Fitting a nanobody to a DUF5348 domain

A surface that mixes aromatic rings with charged groups makes two demands of a binder: cover the rings closely, and leave no nearby charge buried without a partner. That is the problem at this site on the DUF5348 domain-containing protein of an Alicyclobacillaceae bacterium. All structures and outcomes here are computational predictions, and none has been tested experimentally.

The target sequence: MRTGNLRYDVQTSHWVFENQKEGCHSGEALEFKIGNRYVYGRLEFKTDWYVIFSDARFFLMPEWVYPVRIV

The starting nanobody: QVQLQESGGGLVQAGGSLRLSCAASGRTDSISIVGWFRQAPGKEREFVAAISLIFGITKYVDSVKGRFTISRDNSKNTVYLEMNSLKPEDTAVYYCGAATDLGARPSNPDYYDYWGQGTQVTVSS

Structure prediction before any mutation:
């Protein structure tokens, strides 16, 4: 289980975990830090990037850096 | 509607500290982002810091990183800007803004729907 930052890479138009060479794919799951908890979220690309938590959907905004963890 | 009121501004020597408060009232459950901006005389309003009330994440302009901290209380009705190691170039009127759009961009003032009246911060050398 690895914690780290998810950042948007403008050159590839993908979200990248830490210093990984390849960006995340649409449909990929990570846990997003919300308050003091990590919440399961699925990345989706449909014109724009979103994260989906259960039945709620949020735009991923390139200006933010999202603390996440992966298994 | 949302009303915002800044407080905590004042005159401080360079190297000093101030803590600004942004108290929100009204329909505060609709707020997704609170941001601090500042405006010096003759300049445009400049982004300083923002906090997502949904994700709890923060963003700062580079010139204040390591010196300023944005935070919120547990009720989420008050957001603070703790300003340390103040410099004369930090002198400005500081405004808090609130955005309700889930897709709002934190550093772009056009995305903020509500603004306070501002509080003056003056840093003497």
């Amino acid at each position: 289980m690895r914690t780290g930052n998810l950042r948007y890479d403008v050159q590839t138009s993908h979200w990248v975990f830490e210093n990984q060479k390849e960006g995340c794919h649409s449909g990929e799951a990570l846990e997003f830090k919300i308050g003091n908890r990590y919440v399961y979220g699925r990345l989706e690309f449909k014109t724009d990037w979103y994260v989906i938590f259960s039945d709620a959907r949020f735009f991923l905004m390139p200006e933010w850096v999202y603390p996440v963890r992966i298994v | 509607q949302v009303q915002l009121q800044e407080s905590g501004g004042g005159l401080v020597q360079a190297g000093g500290s101030l803590r600004l408060s942004c108290a929100a009232s009204g329909r505060t459950d609709s707020i997704s982002i609170v941001g601090w901006f500042r405006q010096a005389p003759g300049k445009e309003r400049e982004f300083v810091a923002a906090i997502s009330l949904i994700f709890g994440i923060t963003k700062y302009v580079d010139s204040v990183k390591g010196r300023f901290t944005i935070s919120r209380d547990n009720s989420k009705n008050t957001v603070y800007l703790e300003m340390n190691s103040l410099k004369p170039e930090d002198t400005a009127v500081y405004y808090c803004g609130a955005a309700t759009d889930l897709g709002a961009r934190p550093s772009n003032p056009d995305y903020y729907d509500y603004w306070g009246q501002g509080t003056q911060v003056t840093v003497s050398s």

Numbering runs sequentially along each chain, without an antibody scheme. At the start, the binder's CDR2 loop sets Phe55 against the target's strand residues Ile34, Val51, Phe53, Phe58 and Tyr66. Next door, the target's Trp64 sits in a loop, contacted by binder residues Ile33, Ser52, Ile57, Lys59 and Pro106, while the target's Glu63 hydrogen-bonds to the binder's Lys59 and Ser107. Each candidate is made from and compared with the template, the best design so far.

Proline in place of the binder's Ile57 underperforms in silico. The isoleucine lies against the target's Trp64, Tyr66 and Pro67, whereas the candidate has no reliable placement. Proline removes a backbone NH and restricts the chain, which may distort CDR2.

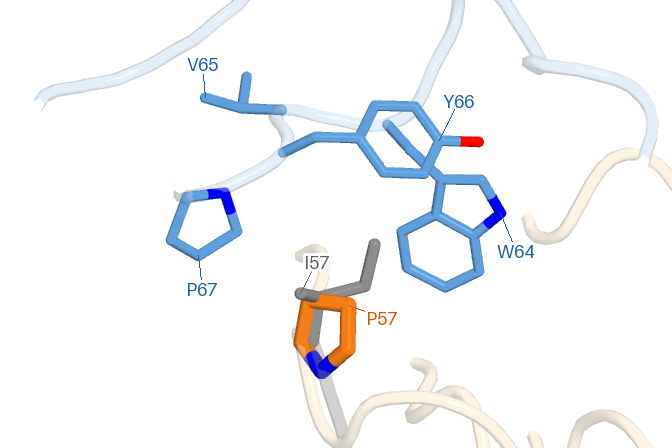
Proline in place of Ile57, overlaid on the template's pose near target Trp64, Val65, Tyr66 and Pro67, with the old side chain gray, the new one orange and the target's residues blue. These views use one predicted model apiece and draw its polar contacts as dashes; the text follows the consensus of the predictions, so the two can differ.

Tyrosine in place of Ala50, also in CDR2, is predicted to be harmful. The alanine only grazes the target's Trp64. A ring might seem able to extend that contact, but the binding mode becomes uncertain, suggesting there is little room.

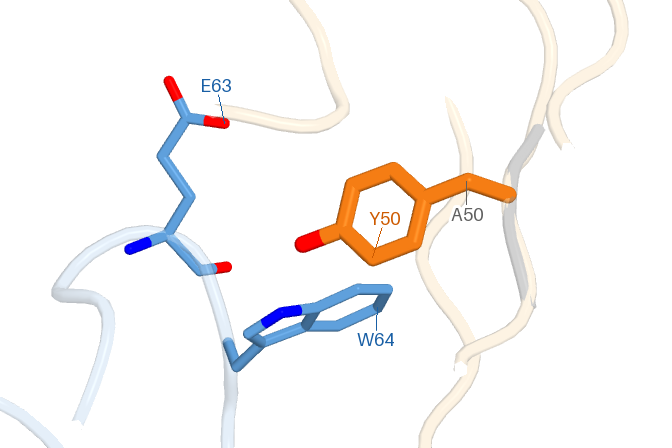
Tyrosine in place of Ala50, overlaid on the template's pose near target Glu63 and Trp64.

In CDR3, serine in place of Arg105 with aspartate in place of Ser107 underperforms. Arg105 brushes the target's Pro62 and Glu63, and Ser107 hydrogen-bonds to Glu63; the candidate finds no convincing position. Removing a positive charge and adding a negative one beside a glutamate could both hurt, and their effects cannot be separated.

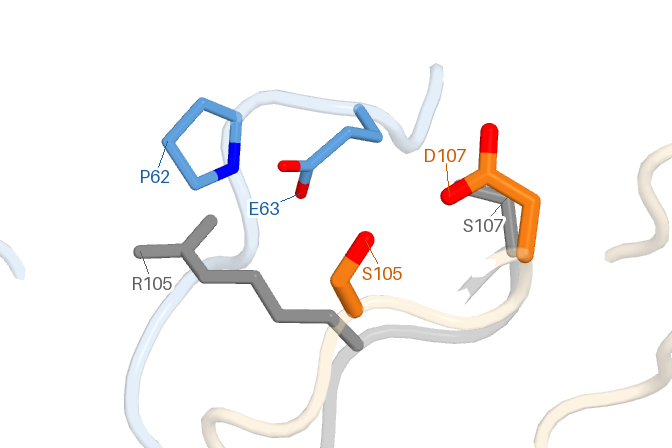
Serine in place of Arg105 and aspartate in place of Ser107, with target Pro62 and Glu63.

Glutamate in place of Gly103 and threonine in place of Ala104 are together predicted to be harmful. These CDR3 residues skim the target's Met61, with Gly103 also near its Phe59. The new complex is poorly defined, and such faint original contacts cannot tell us which mutation matters.

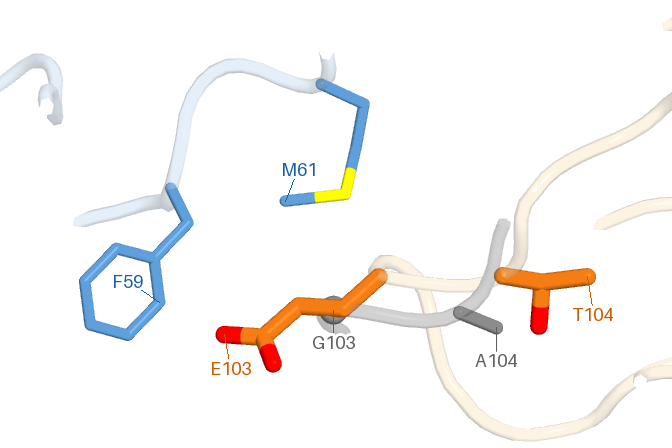
Glutamate in place of Gly103 and threonine in place of Ala104, with target Phe59 and Met61.

Valine in place of Ile54 underperforms the template. This CDR2 isoleucine rests on the target's Phe58, and with one carbon fewer the nanobody has no dependable pose. The shorter side chain may not reach the ring.

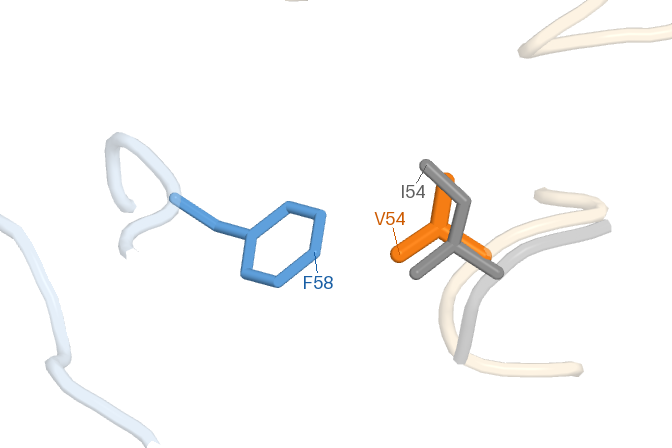
Valine in place of Ile54, with target Phe58.

With lysine in place of the binder's Ile57, the prediction is for harm. Packing against the target's Trp64, Tyr66 and Pro67 gives way to an unresolved arrangement. A long, charged side chain is plausibly a poor match for these rings.

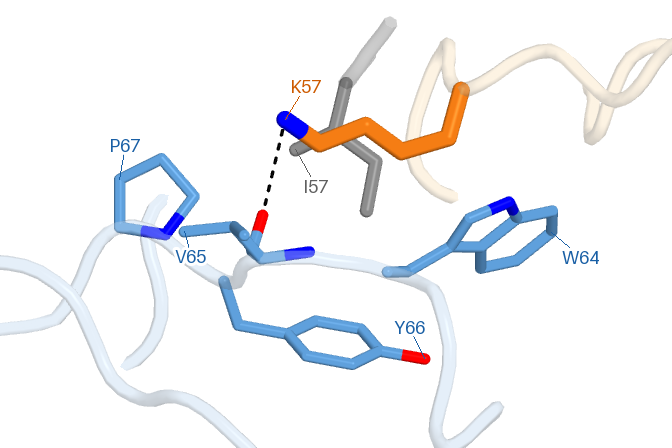
Lysine in place of Ile57, with target Trp64, Val65, Tyr66 and Pro67.

Phenylalanine in place of the binder's Ala50 underperforms in silico. Alanine's light contact with the target's Trp64 yields to an uncertain pose, as it does with tyrosine. Since phenylalanine lacks the hydroxyl, ring bulk is the likelier difficulty.

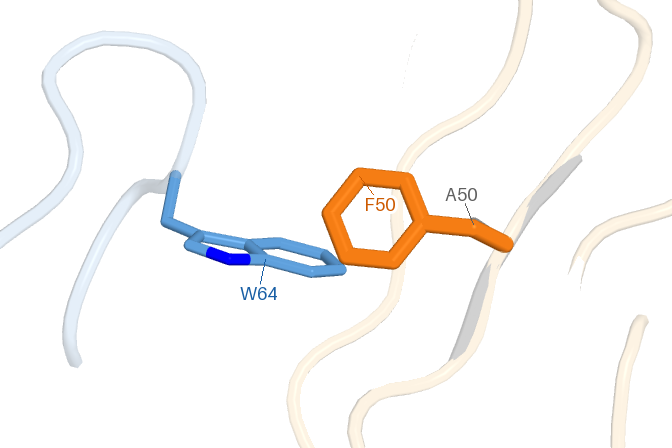
Phenylalanine in place of Ala50, overlaid on the template's pose near target Trp64.

Threonine in place of the binder's Ile57 is predicted to be harmful, and the candidate cannot be placed with confidence. Threonine keeps isoleucine's branching next to the backbone but offers the target's Trp64, Tyr66 and Pro67 a hydroxyl, perhaps one with no partner.

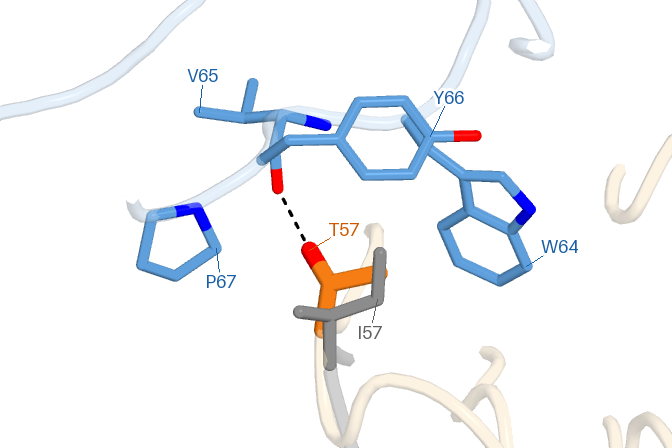
Threonine in place of Ile57, with target Trp64, Val65, Tyr66 and Pro67.

A candidate with threonine in place of Ser52 underperforms. This CDR2 serine sits against the target's Trp64, and adding a methyl leaves the docking in doubt. A branch so close to the backbone may crowd the ring or the binder's own loop.

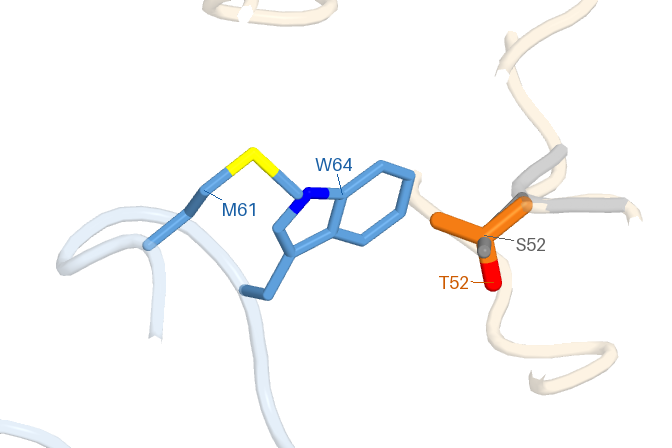
Threonine in place of Ser52, with target Met61 and Trp64.

Glycine in place of the binder's Ala50 is predicted to be harmful. The methyl near the target's Trp64 goes, and no clear pose emerges. Taken with the aromatic mutations, this suggests a small space that still needs filling, although glycine may also loosen the backbone.

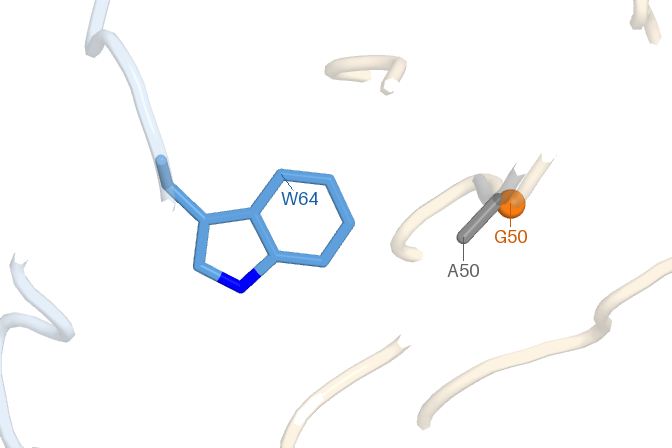
Glycine in place of Ala50, with target Trp64.

Asparagine in place of the binder's Ser52 outperforms the template in silico. Like serine, it lies against the target's Trp64, and elsewhere the binder's Arg105 gains a salt bridge to the target's Glu63. Asparagine branches farther out than threonine, so its flat amide may fit where the methyl does not. Asn52 is carried forward.

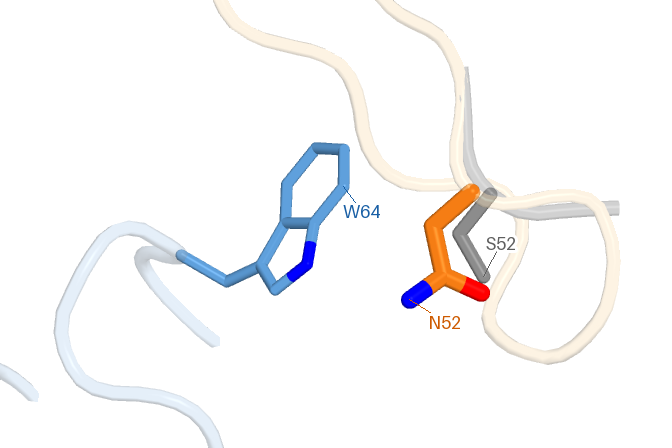
Asparagine in place of Ser52, with target Trp64.

Alanine in place of the binder's Ile57 is predicted to be helpful. It keeps the target's Trp64 and Tyr66 but gives up Pro67. The binder's Ala50 now settles against Trp64, and its Thr58 forms a backbone-to-backbone hydrogen bond with the target's Val65, while its Ile54 leaves the target's Phe58 and its Ser107 loses a hydrogen bond to Glu63. A small nonpolar side chain probably lets the backbones approach in a way that proline, lysine and threonine do not, though those were tried without Asn52. Ala57 joins the template.

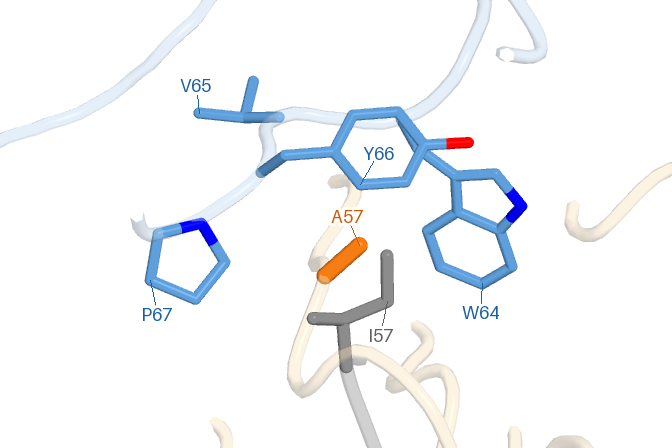
Alanine in place of Ile57, with target Trp64, Val65, Tyr66 and Pro67.

Asparagine in place of the binder's Phe55, with isoleucine in place of its Ala104, underperforms by a wide margin and leaves no credible pose. Phe55 nestles among the target's Ile34, Phe53, Phe58 and Tyr66, while Ala104 hardly meets the target's Met61. An amide in that hydrophobic cluster is the obvious suspect, but the added bulk in CDR3 may contribute.

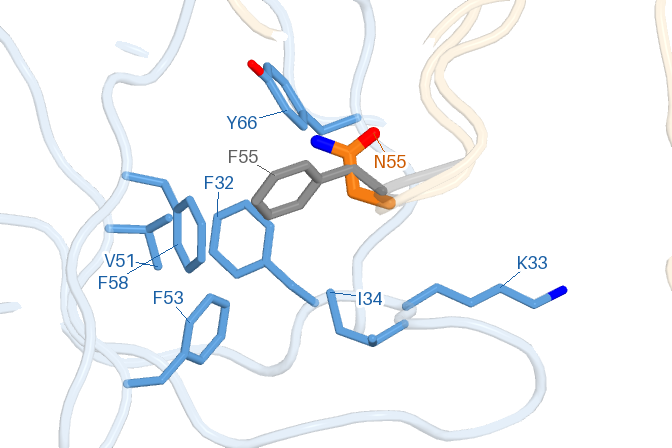
Asparagine in place of Phe55, overlaid on the template's pose near target Phe32, Lys33, Ile34, Val51, Phe53, Phe58 and Tyr66.

Asparagine in place of the binder's Gly103 outperforms in silico and is kept. Glycine skims the target's Met61; asparagine skims both Met61 and Phe59, and the binder's Ser107 regains its hydrogen bond to the target's Glu63. Such marginal contacts explain little, so the benefit may lie in the shape of CDR3.

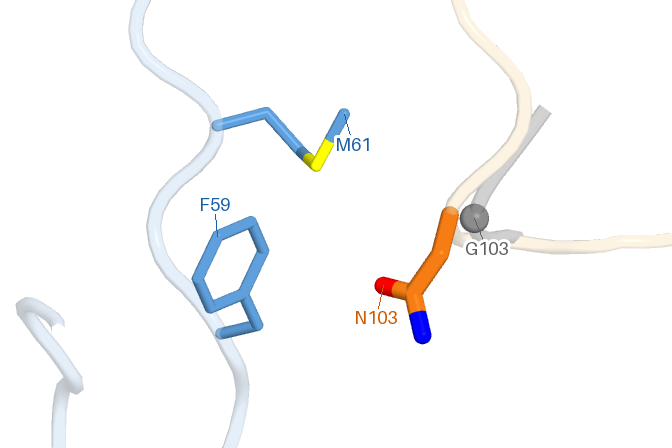
Asparagine in place of Gly103, with target Phe59 and Met61.

Aspartate in place of Gly56 in CDR2, with glutamate in place of Pro109 in CDR3, is predicted to be helpful. The glycine only grazes the target's Lys33 and Pro67, whereas aspartate lies against Lys33 and forms a salt bridge with it. Neither residue at binder position 109 makes steady contact. The charge pair is the likelier cause, though it is never tested alone, and both mutations enter the template.

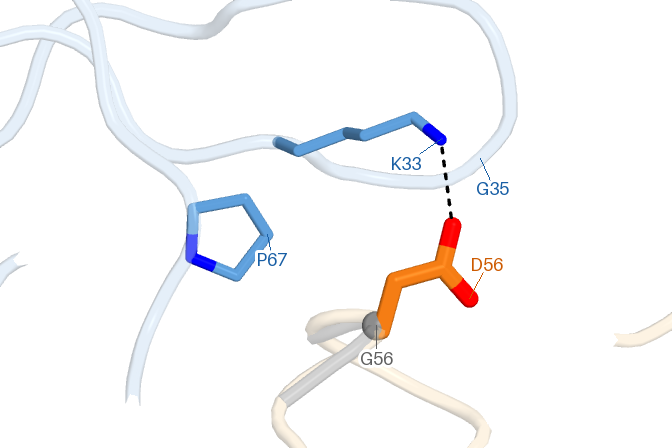
Aspartate in place of Gly56, with target Lys33, Gly35 and Pro67.

Valine in place of the binder's Ile51 is predicted to be harmless, with no real gain, so the template stands. Both side chains make only glancing contact with the target's Trp64, and the extra carbon seems to matter little.

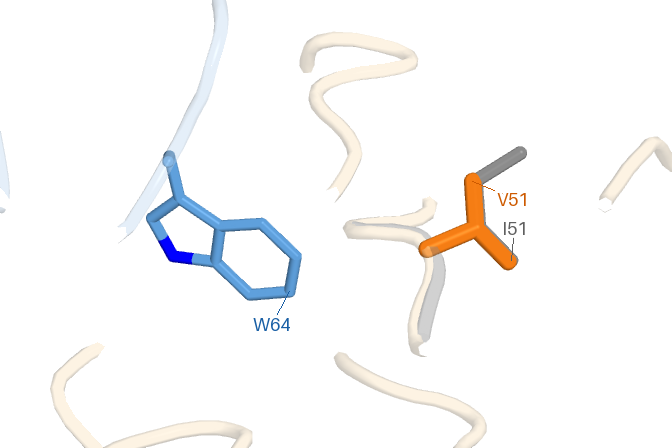
Valine in place of Ile51, with target Trp64.

In CDR1, valine in place of Ile33 performs about as well as the template and is not adopted. Either residue rests on the target's Trp64, so the shorter one apparently suffices. The binder's Arg105 adds packing against the target's Glu63, without evident benefit.

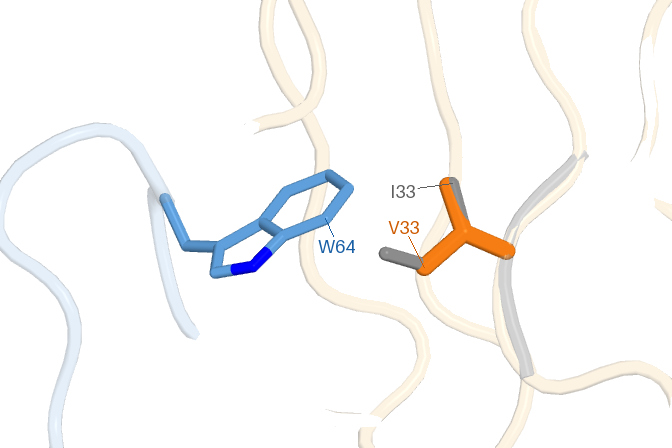
Valine in place of Ile33, with target Trp64.

Histidine in place of the binder's Lys59 makes little difference in silico, and lysine stays. Both lie along the target's Glu63 and Trp64. Histidine adds a hydrogen bond to the Glu63 backbone, while the binder's Phe55 loses touch with the target's Val51, and the two changes may cancel.

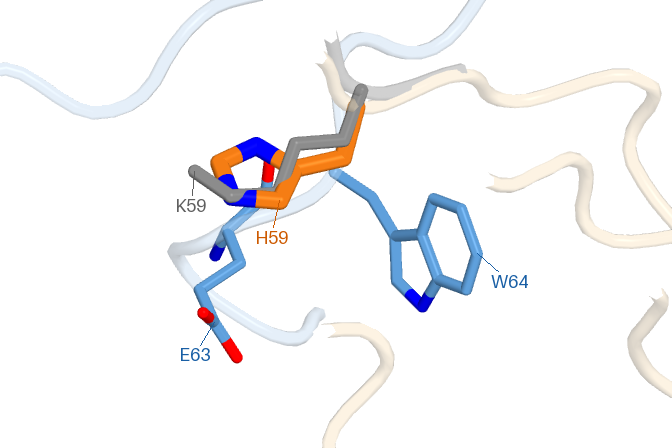
Histidine in place of Lys59, with target Glu63 and Trp64.

Valine in place of the binder's Phe55, with asparagine in place of its Pro106, is predicted to be severely harmful. In the template, Phe55 contacts the target's Phe32, Ile34, Val51, Phe53, Phe58 and Tyr66, and Pro106 lies on the target's Glu63 and Trp64. The candidate has no trustworthy placement. Valine is probably too small to span the cluster, and asparagine lacks proline's rigid ring, so either could be responsible.

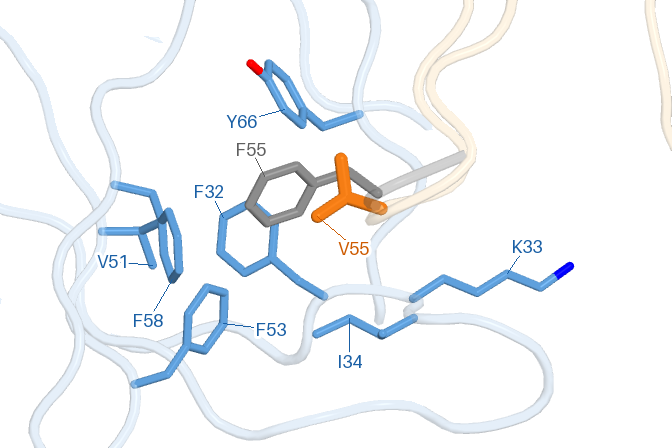
Valine in place of Phe55, with target Phe32, Lys33, Ile34, Val51, Phe53, Phe58 and Tyr66.

The best design carries Asn52, Asp56, Ala57, Asn103 and Glu109. It far outperforms the starting nanobody in silico, and its interface is confidently predicted.

Its sequence: QVQLQESGGGLVQAGGSLRLSCAASGRTDSISIVGWFRQAPGKEREFVAAINLIFDATKYVDSVKGRFTISRDNSKNTVYLEMNSLKPEDTAVYYCGAATDLNARPSNEDYYDYWGQGTQVTVSS

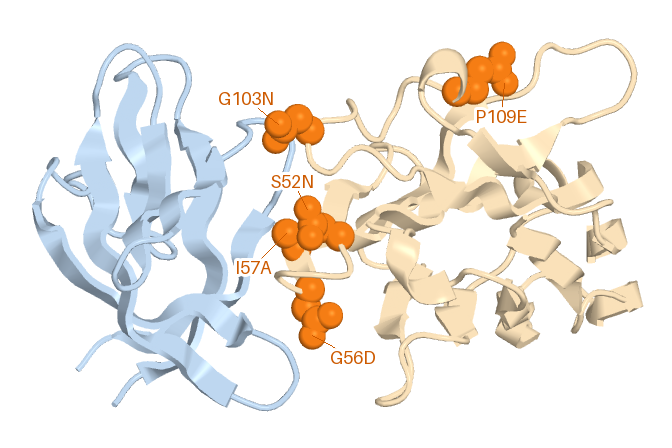
The final complex, with the target pale blue, the binder pale orange and the side chains that differ from the start as orange spheres.

The predictions favor a binder that covers both the target's hydrophobic cluster and its Trp64. Binder Phe55 supplies a large aromatic ring for the cluster, with Leu102 also resting on the target's Phe58. Both candidates that replace that ring fare far worse, although each carries a second mutation. Around Trp64, the favored binder residues are alanine at 50 and 57, asparagine at 52, isoleucine or valine at 33, and lysine or histidine at 59, alongside the original Pro106. Small size at 57 appears to let the binder's Thr58 pair with the backbone of the target's Val65.

At the edges, the predictions favor complementary charges, with binder Asp56 meeting target Lys33 and binder Arg105 meeting target Glu63, and they prefer asparagine to glycine at binder position 103. On the binder, they argue against aromatic rings or glycine at 50, threonine at 52, and proline, lysine or threonine at 57. Shortening Ile54 is disfavored in the starting pose, and so, more tentatively, is making CDR3 more negative beside the target's Glu63.